User: The target is a DUF2442 domain-containing protein from Bacteroidota, possibly just one domain of it, and the binder is a nanobody.

Target sequence: MKNIIPYLKSATALPGYNLLVEFEDGIKGMIDLSAWKGKGVFQYWNDENNFKHFTITSDKKIEWNEDIDMDPDAFYLKLIGKTFEEYAGNKQLLRYSD

Starting nanobody: EVQLLESGGGLVQPGGSLRLSCAASGRLSSSSIMAWFRQAPGKERELVSEILLPDFPFYADSVKGRFTISRDNSKNTLYLQMNSLKPEDTAVYYCNAVKSRRRLFNRYWGQGTLVTVSS

Modelled complex:
Amino acid sequence: MKNIIPYLKSATALPGYNLLVEFEDGIKGMIDLSAWKGKGVFQYWNDENNFKHFTITSDKKIEWNEDIDMDPDAFYLKLIGKTFEEYAGNKQLLRYSD
Amino acid sequence: EVQLLESGGGLVQPGGSLRLSCAASGRLSSSSIMAWFRQAPGKERELVSEILLPDFPFYADSVKGRFTISRDNSKNTLYLQMNSLKPEDTAVYYCNAVKSRRRLFNRYWGQGTLVTVSS
Repeated sequence: MKNIIPYLKSATALPGYNLLVEFEDGIKGMIDLSAWKGKGVFQYWNDENNFKHFTITSDKKIEWNEDIDMDPDAFYLKLIGKTFEEYAGNKQLLRYSD
Repeated sequence: EVQLLESGGGLVQPGGSLRLSCAASGRLSSSSIMAWFRQAPGKERELVSEILLPDFPFYADSVKGRFTISRDNSKNTLYLQMNSLKPEDTAVYYCNAVKSRRRLFNRYWGQGTLVTVSS
């Protein structure tokens, strides 16, 4: 069963709190994260150098600090214009945790 | 492990409003996919609203313009503002979160909160 959003291949910080992301299937685009800036834990991004310094984890997620991480699956779905429910095809696409 | 707990349901008259909350315990990323589903008696569970990013919500046609989904990542809380409620909105409302782990997605469900819209 094809049930996997492609892994993030790369992410590059751009001006204005944008990320240029590319996925292993070749989908590539910009994600505007400026709406988060300054809100709660995202006050960390008030210094734009903090936004620019992130790691891509071994699980291919984006991590800025202990309080701020992002799952790029939502980025992929936005770039292809689908909800998770549309992408999944039906309600049993994924395994639930035991 | 993620646990979800809904609140804010109740009995309301047609035309009324309710605000549902879903508190998540455990670790969700700031961009975790979250949604509200509902299940009316004798019906299948259906998607009401999904939020991928703050500027990219989705609404089922039956609730568009009346319901607003939002998320407060600082409190790890999902909201559903429900306005202009109708009897057909009567259902148990479930919070849903999807967490990616390697090549799989785990779904997490709350226990639900009952919304009854009736004269």

What is the site like?

Advisor: It mixes acidic target residues (Asp69, Asp71, Asp73, Glu85) with hydrophobic ones (Trp36, Met70, Phe75, Phe84). All three nanobody CDR loops reach it, as does some framework. Numbering is sequential along each chain, with no antibody scheme. All structures and outcomes here are computed predictions, plausible but unverified by measurement.

User: Call the best design so far the parent sequence. Can I order a candidate with glutamine in place of Val98 and leucine in place of Arg103 without losing binding?

Advisor: No, predicted binding drops sharply. In CDR3, Gln98 trades packing on target Phe84 for a hydrogen bond to Asp73, while Leu103 loses arginine's contact with target Ile4. Binder Ser100 and Phe105 also let go of Asp73. Putting a polar group beside an aromatic ring may be costly, but neither substitution is tested alone.

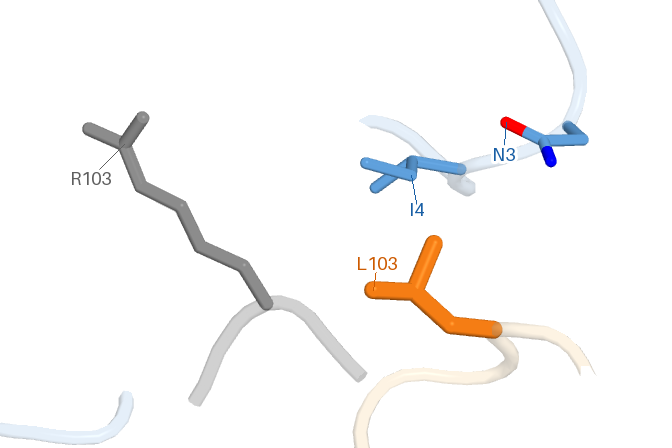
Leucine in place of Arg103 near target Asn3 and Ile4, with the old side chain gray, the new one orange and target residues blue. Throughout, dashed lines are the polar contacts of just the one model drawn; the text follows the consensus of the predictions, so the two can differ.

User: With methionine in place of Leu52 and valine in place of Phe56, does the candidate bind better or worse than the parent sequence?

Advisor: Worse, in the prediction. Met52 keeps leucine's contacts with target Ala74 and Leu77, but Val56 hardly reaches target Lys78, where the ring rested. The shorter side chain is the likelier cause, though these CDR2 changes come together.

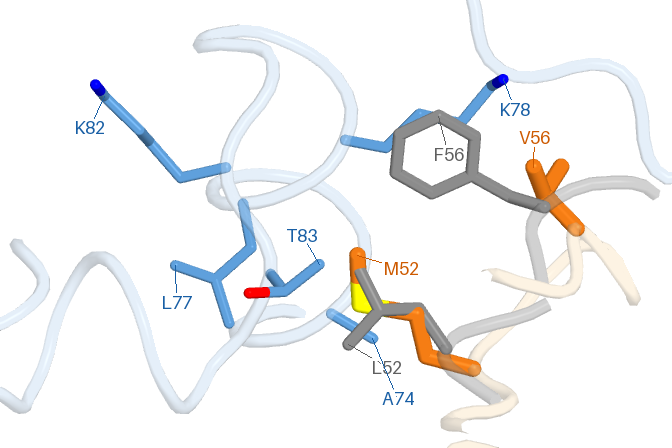
Methionine at 52 and valine at 56, with target Ala74, Leu77 and Lys78.

User: Tell me plainly whether tyrosine in place of Asp55 helps or harms.

Advisor: Neither, by the prediction. This CDR2 position gives up a salt bridge with target Lys78, instead lying against target Asp32 and hydrogen-bonding to its backbone. The new contacts may offset the old.

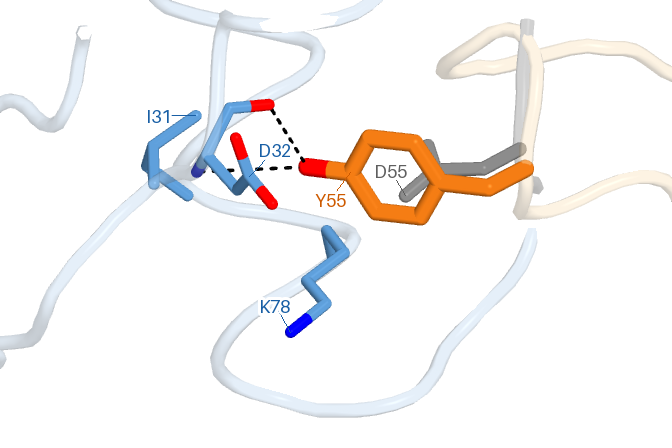
Tyrosine in place of Asp55, with target Ile31, Asp32 and Lys78.

User: True or false: with asparagine in place of Arg103 and leucine in place of Phe105, the binder no longer matches the parent sequence.

Advisor: False; it is expected to bind about as well. Asn103 leaves target Ile4 and hydrogen-bonds to Tyr7 and the Tyr96 backbone. Leu105 keeps target Phe84 and exchanges Ile5 and Asp73 for Leu94. Arg103 therefore seems replaceable, at least in this pairing.

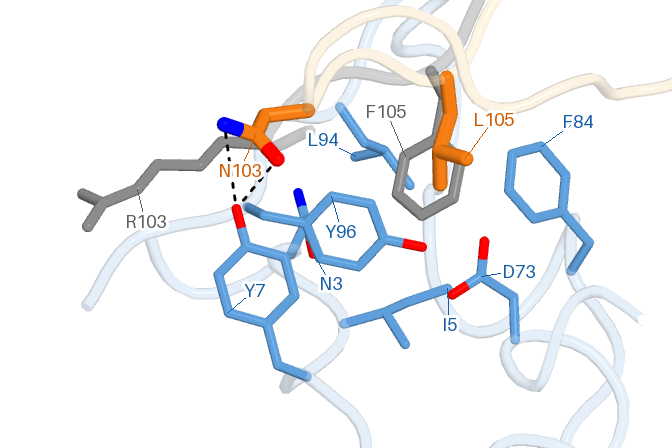
Asparagine at 103 and leucine at 105, with target Tyr7, Phe84, Leu94 and Tyr96.

User: Is phenylalanine in place of Ser29 safe to order?

Advisor: Yes, predicted binding holds steady. This CDR1 position loses its hydrogen bond to the target's Asp71 backbone, but the ring spreads over Lys61, Asp69, Met70 and Asp71, perhaps compensating. The parent sequence is still the starting design.

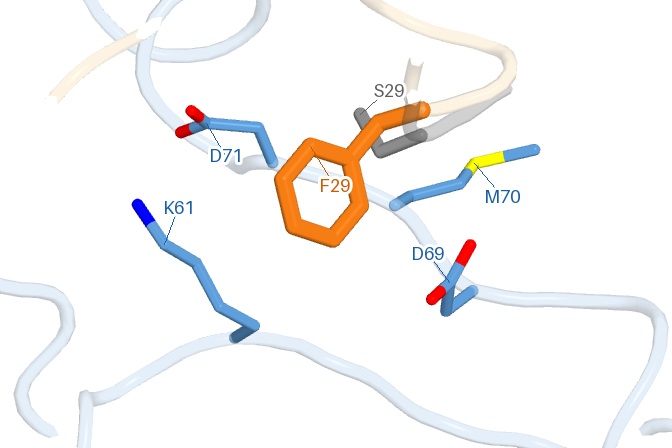
Phenylalanine in place of Ser29, with target Lys61, Asp69, Met70 and Asp71.

User: Is binding better or worse with glycine in place of Ser30?

Advisor: Better, as modelled. Serine's packing on target Phe42 and Met70 goes, but the backbone hydrogen bond with Asp69 stays, and the glycine backbone adds one to Trp36. Binder Ser31 also reaches target Phe75. Having no side chain may let CDR1 settle more snugly. This becomes the parent sequence.

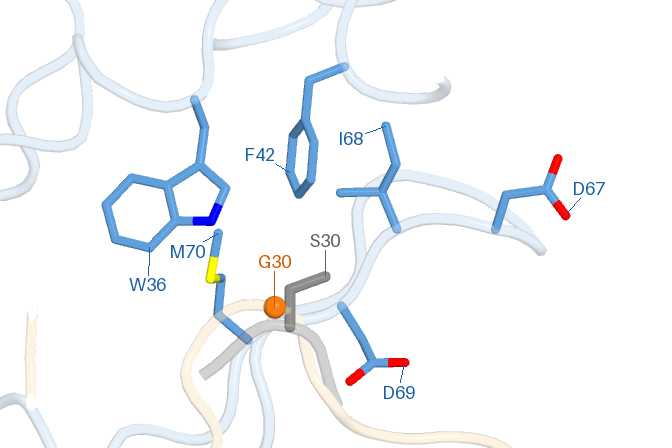
Glycine in place of Ser30, with target Trp36, Phe42, Asp69 and Met70.

User: Do asparagine in place of Ser29 and phenylalanine in place of Gly30 help or harm?

Advisor: They harm predicted binding. Asn29 keeps target Met70 but loses hydrogen bonds to the Asp69 and Asp71 backbone. Phe30 lies against target Trp36, Val41 and Phe42, yet forfeits both of glycine's backbone bonds. Since position 29 accepts a ring, bulk at 30 is the stronger suspect.

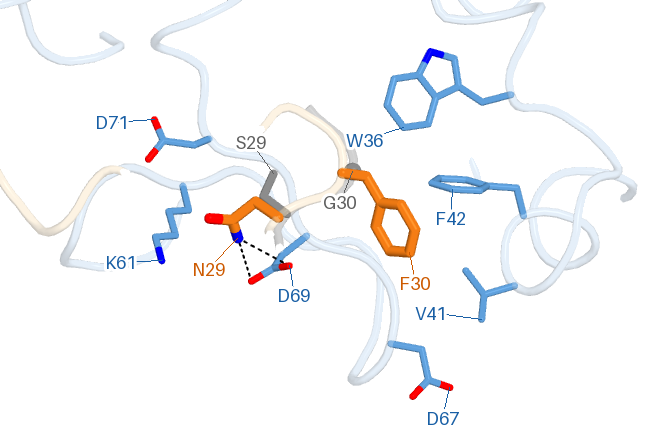
Asparagine at 29 and phenylalanine at 30, with target Trp36, Val41, Phe42, Asp69 and Asp71.

User: True or false: arginine in place of Ser100 with tyrosine in place of Phe105 weakens binding.

Advisor: False; computed binding improves. Serine's hydrogen bond to target Asp73 becomes a salt bridge, and Arg100 also rests on Tyr7 and bonds to the Ile5 backbone. Tyr105 keeps target Ile5 and Phe84, swaps Asp73 for Ala88, and bonds to that same backbone. Both plausibly suit this mixed polar and hydrophobic patch, though their shares cannot be separated. Both enter the parent sequence.

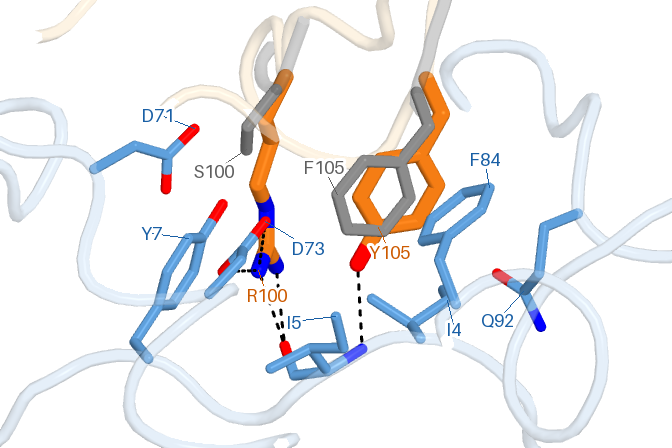
Arginine at 100 and tyrosine at 105, with target Ile5, Tyr7, Asp73 and Phe84.

User: Can I order isoleucine in place of Arg101 and aspartate in place of Leu104 without worry?

Advisor: Yes, binding is expected to stay level. Position 101 has no lasting target contact either way. Asp104 loses leucine's contact with target Leu93, which apparently matters little.

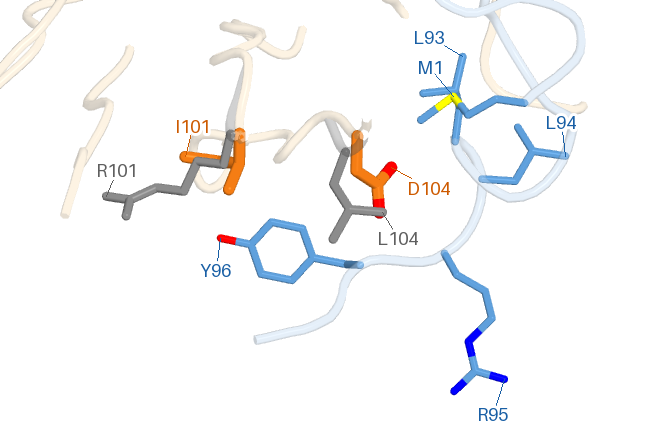
Isoleucine at 101 and aspartate at 104, near target Leu93, Leu94 and Arg95.

User: Are tyrosine in place of Phe58 and arginine in place of Asn106 better or worse than the parent sequence?

Advisor: Neither; predicted binding looks about equal. Either ring at 58 sits on target Thr83, and neither residue at 106 holds a target contact here.

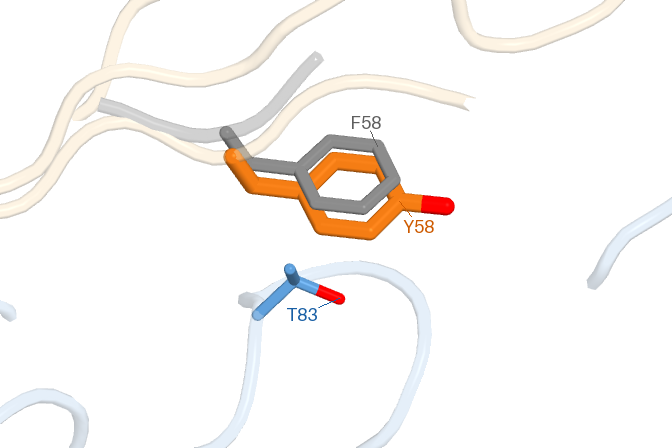
Tyrosine in place of Phe58, with target Thr83.

User: Plainly, do arginine in place of Glu50 and glutamate in place of Leu104 help or harm?

Advisor: They harm, according to the prediction. Arg50 replaces a like-charge encounter with a salt bridge to target Glu85, but loses glutamate's hydrogen bonds to the Phe84 and Glu85 backbone and its contact with Thr83. Glu104 only grazes target Leu93. Since aspartate is tolerated at 104, the lost backbone bonds are the likelier cause.

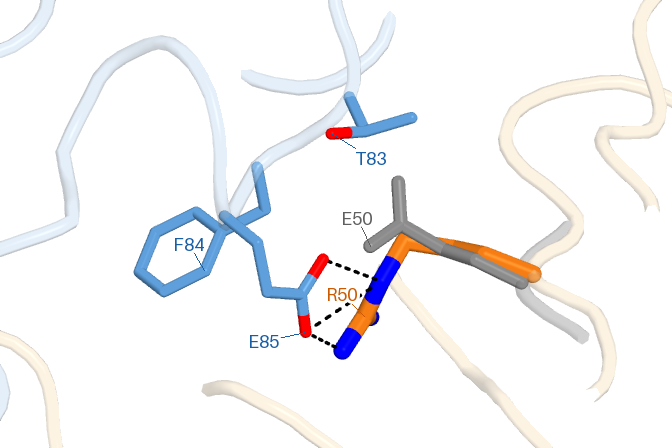
Arginine in place of Glu50, with target Thr83, Phe84 and Glu85.

User: True or false: tyrosine in place of Phe58, on its own, weakens binding.

Advisor: False; modelled binding is about the same. The ring still covers target Thr83, and the added hydroxyl finds no steady partner.

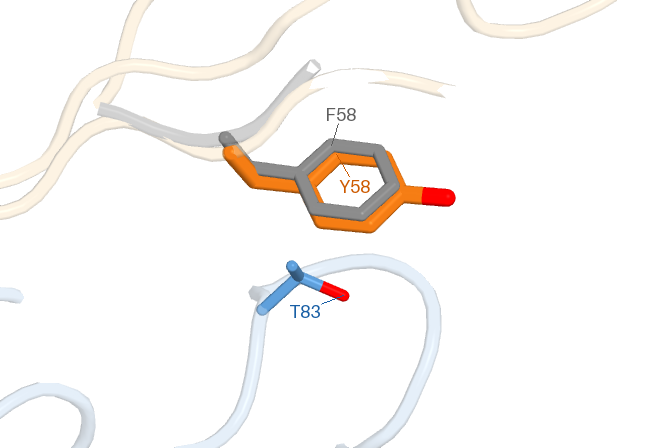
Tyrosine alone in place of Phe58, with target Thr83.

User: Can I safely order just arginine in place of Asn106?

Advisor: Yes, predicted binding holds. Unlike asparagine, Arg106 here reaches target Leu94, and binder Tyr105 picks up target Ile4, without evident benefit. The parent sequence stays as it is.

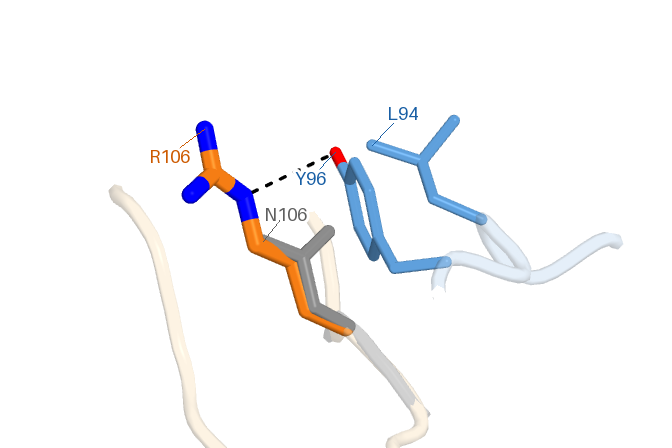
Arginine in place of Asn106, with target Leu94 and Tyr96.

User: Tell me whether isoleucine in place of Pro57 and glycine in place of Arg102 leave the nanobody holding the target more or less tightly than the parent sequence does.

Advisor: More tightly, as computed. Their own contacts do not explain it: position 57 holds none before or after, and Gly102 keeps arginine's backbone hydrogen bond to target Tyr7. Binder Phe56 does gain target Leu77 and Lys82, while target Ala74 passes from binder Leu52 to Leu53, so CDR2 may be reseating. Both substitutions join the parent sequence, with neither credited alone.

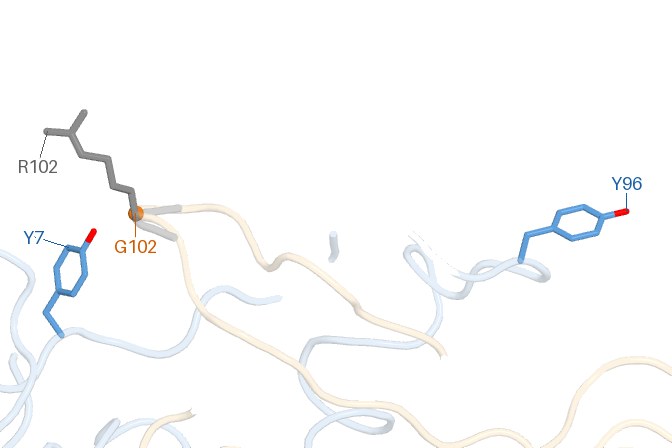
Glycine in place of Arg102, with target Tyr7 and Tyr96.

User: Does glutamate in place of Ser29 help or harm?

Advisor: Neither, really, in the prediction. It gains a salt bridge with target Lys61, but loses serine's bonds to the Asp69 and Asp71 backbone and brings negative charge near both. These effects may cancel.

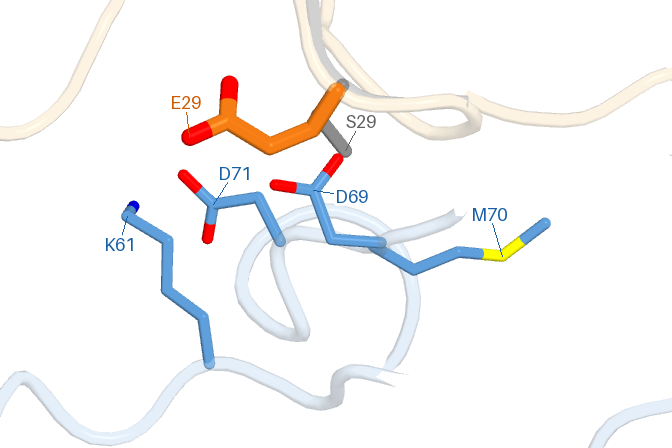
Glutamate in place of Ser29, with target Lys61, Asp69, Met70 and Asp71.

User: True or false: with isoleucine in place of Leu53 and phenylalanine in place of Tyr105, binding falls below that of the parent sequence.

Advisor: True, it is predicted to bind less well. Ile53 keeps target Trp36, Phe75 and Lys78 but misses Ala74. Phe105 exchanges target Ala88 for Asp73 and, lacking the hydroxyl, loses the bond to the Ile5 backbone. Either loss could matter.

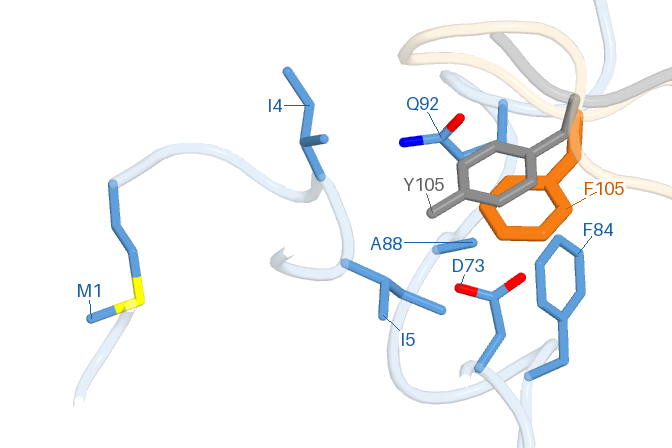
Phenylalanine in place of Tyr105, with target Ile5, Asp73, Phe84 and Ala88.

User: Can I order phenylalanine in place of Pro54 and leucine in place of Arg100 without losing binding?

Advisor: No, predicted binding falls steeply, and the binder shifts position. Phe54 keeps target Trp36 but loses Ala35. Leu100 gives up the Asp73 salt bridge, the Ile5 backbone bond and the Tyr7 contact, lying instead against target Asp71, Asp73, Ala74 and Phe84. A greasy side chain against acids is probably unfavorable, though the ring at 54 may contribute.

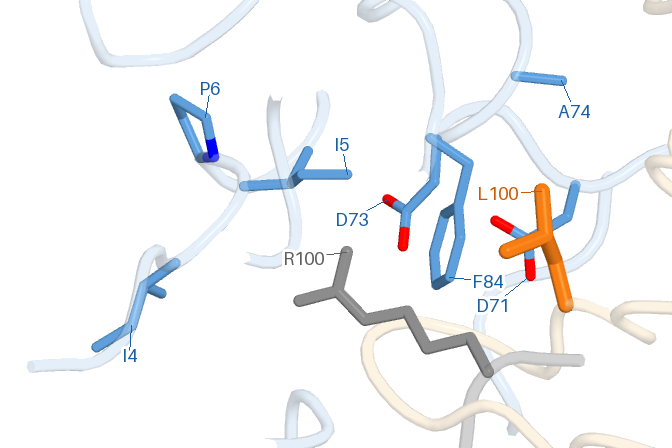
Leucine in place of Arg100, with target Ile5, Asp71, Asp73, Ala74 and Phe84.

User: Which design is best overall?

Advisor: The one carrying Gly30, Ile57, Arg100, Gly102 and Tyr105. It is predicted to bind far better than the start, with a confidently modelled interface.

Final nanobody: EVQLLESGGGLVQPGGSLRLSCAASGRLSGSSIMAWFRQAPGKERELVSEILLPDFIFYADSVKGRFTISRDNSKNTLYLQMNSLKPEDTAVYYCNAVKRRGRLYNRYWGQGTLVTVSS

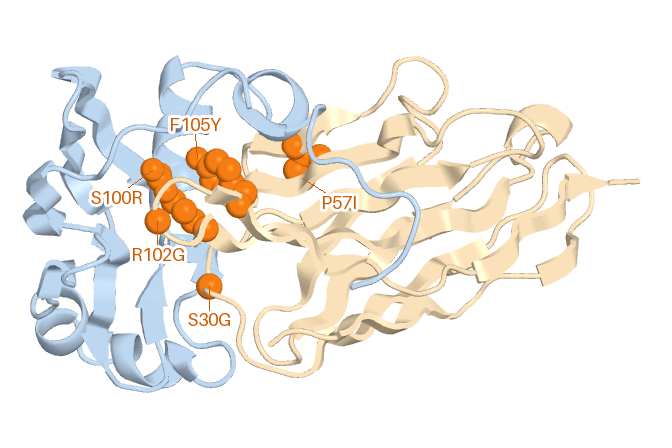
The final complex, with the target pale blue, the binder pale orange and side chains that differ from the start as orange spheres.

User: What does this target want from a binder?

Advisor: The predictions favor backbone hydrogen bonds alongside hydrophobic packing. In CDR1, that means glycine at 30, whose backbone meets target Trp36 and Asp69. In CDR2, they favor Glu50 against the target's Phe84 and Glu85 backbone, with Leu53, Pro54 and an aromatic at 56 covering target Trp36 and the surface from Ala74 to Lys82. In CDR3, they favor hydrophobic Val98 on target Phe84, positively charged Arg100 at Asp73, and Tyr105 combining a ring on Phe84 with a bond to the Ile5 backbone. Ile57 and Gly102 are favored as a pair.

Binder positions 29, 55, 58, 101, 104 and 106 look more forgiving, and extra contacts alone promise no gain. The predictions argue against bulk at 30, charge reversal at 50, a small residue at 56, a polar one at 98 and leucine at 100, though each warning rests on a candidate with two substitutions.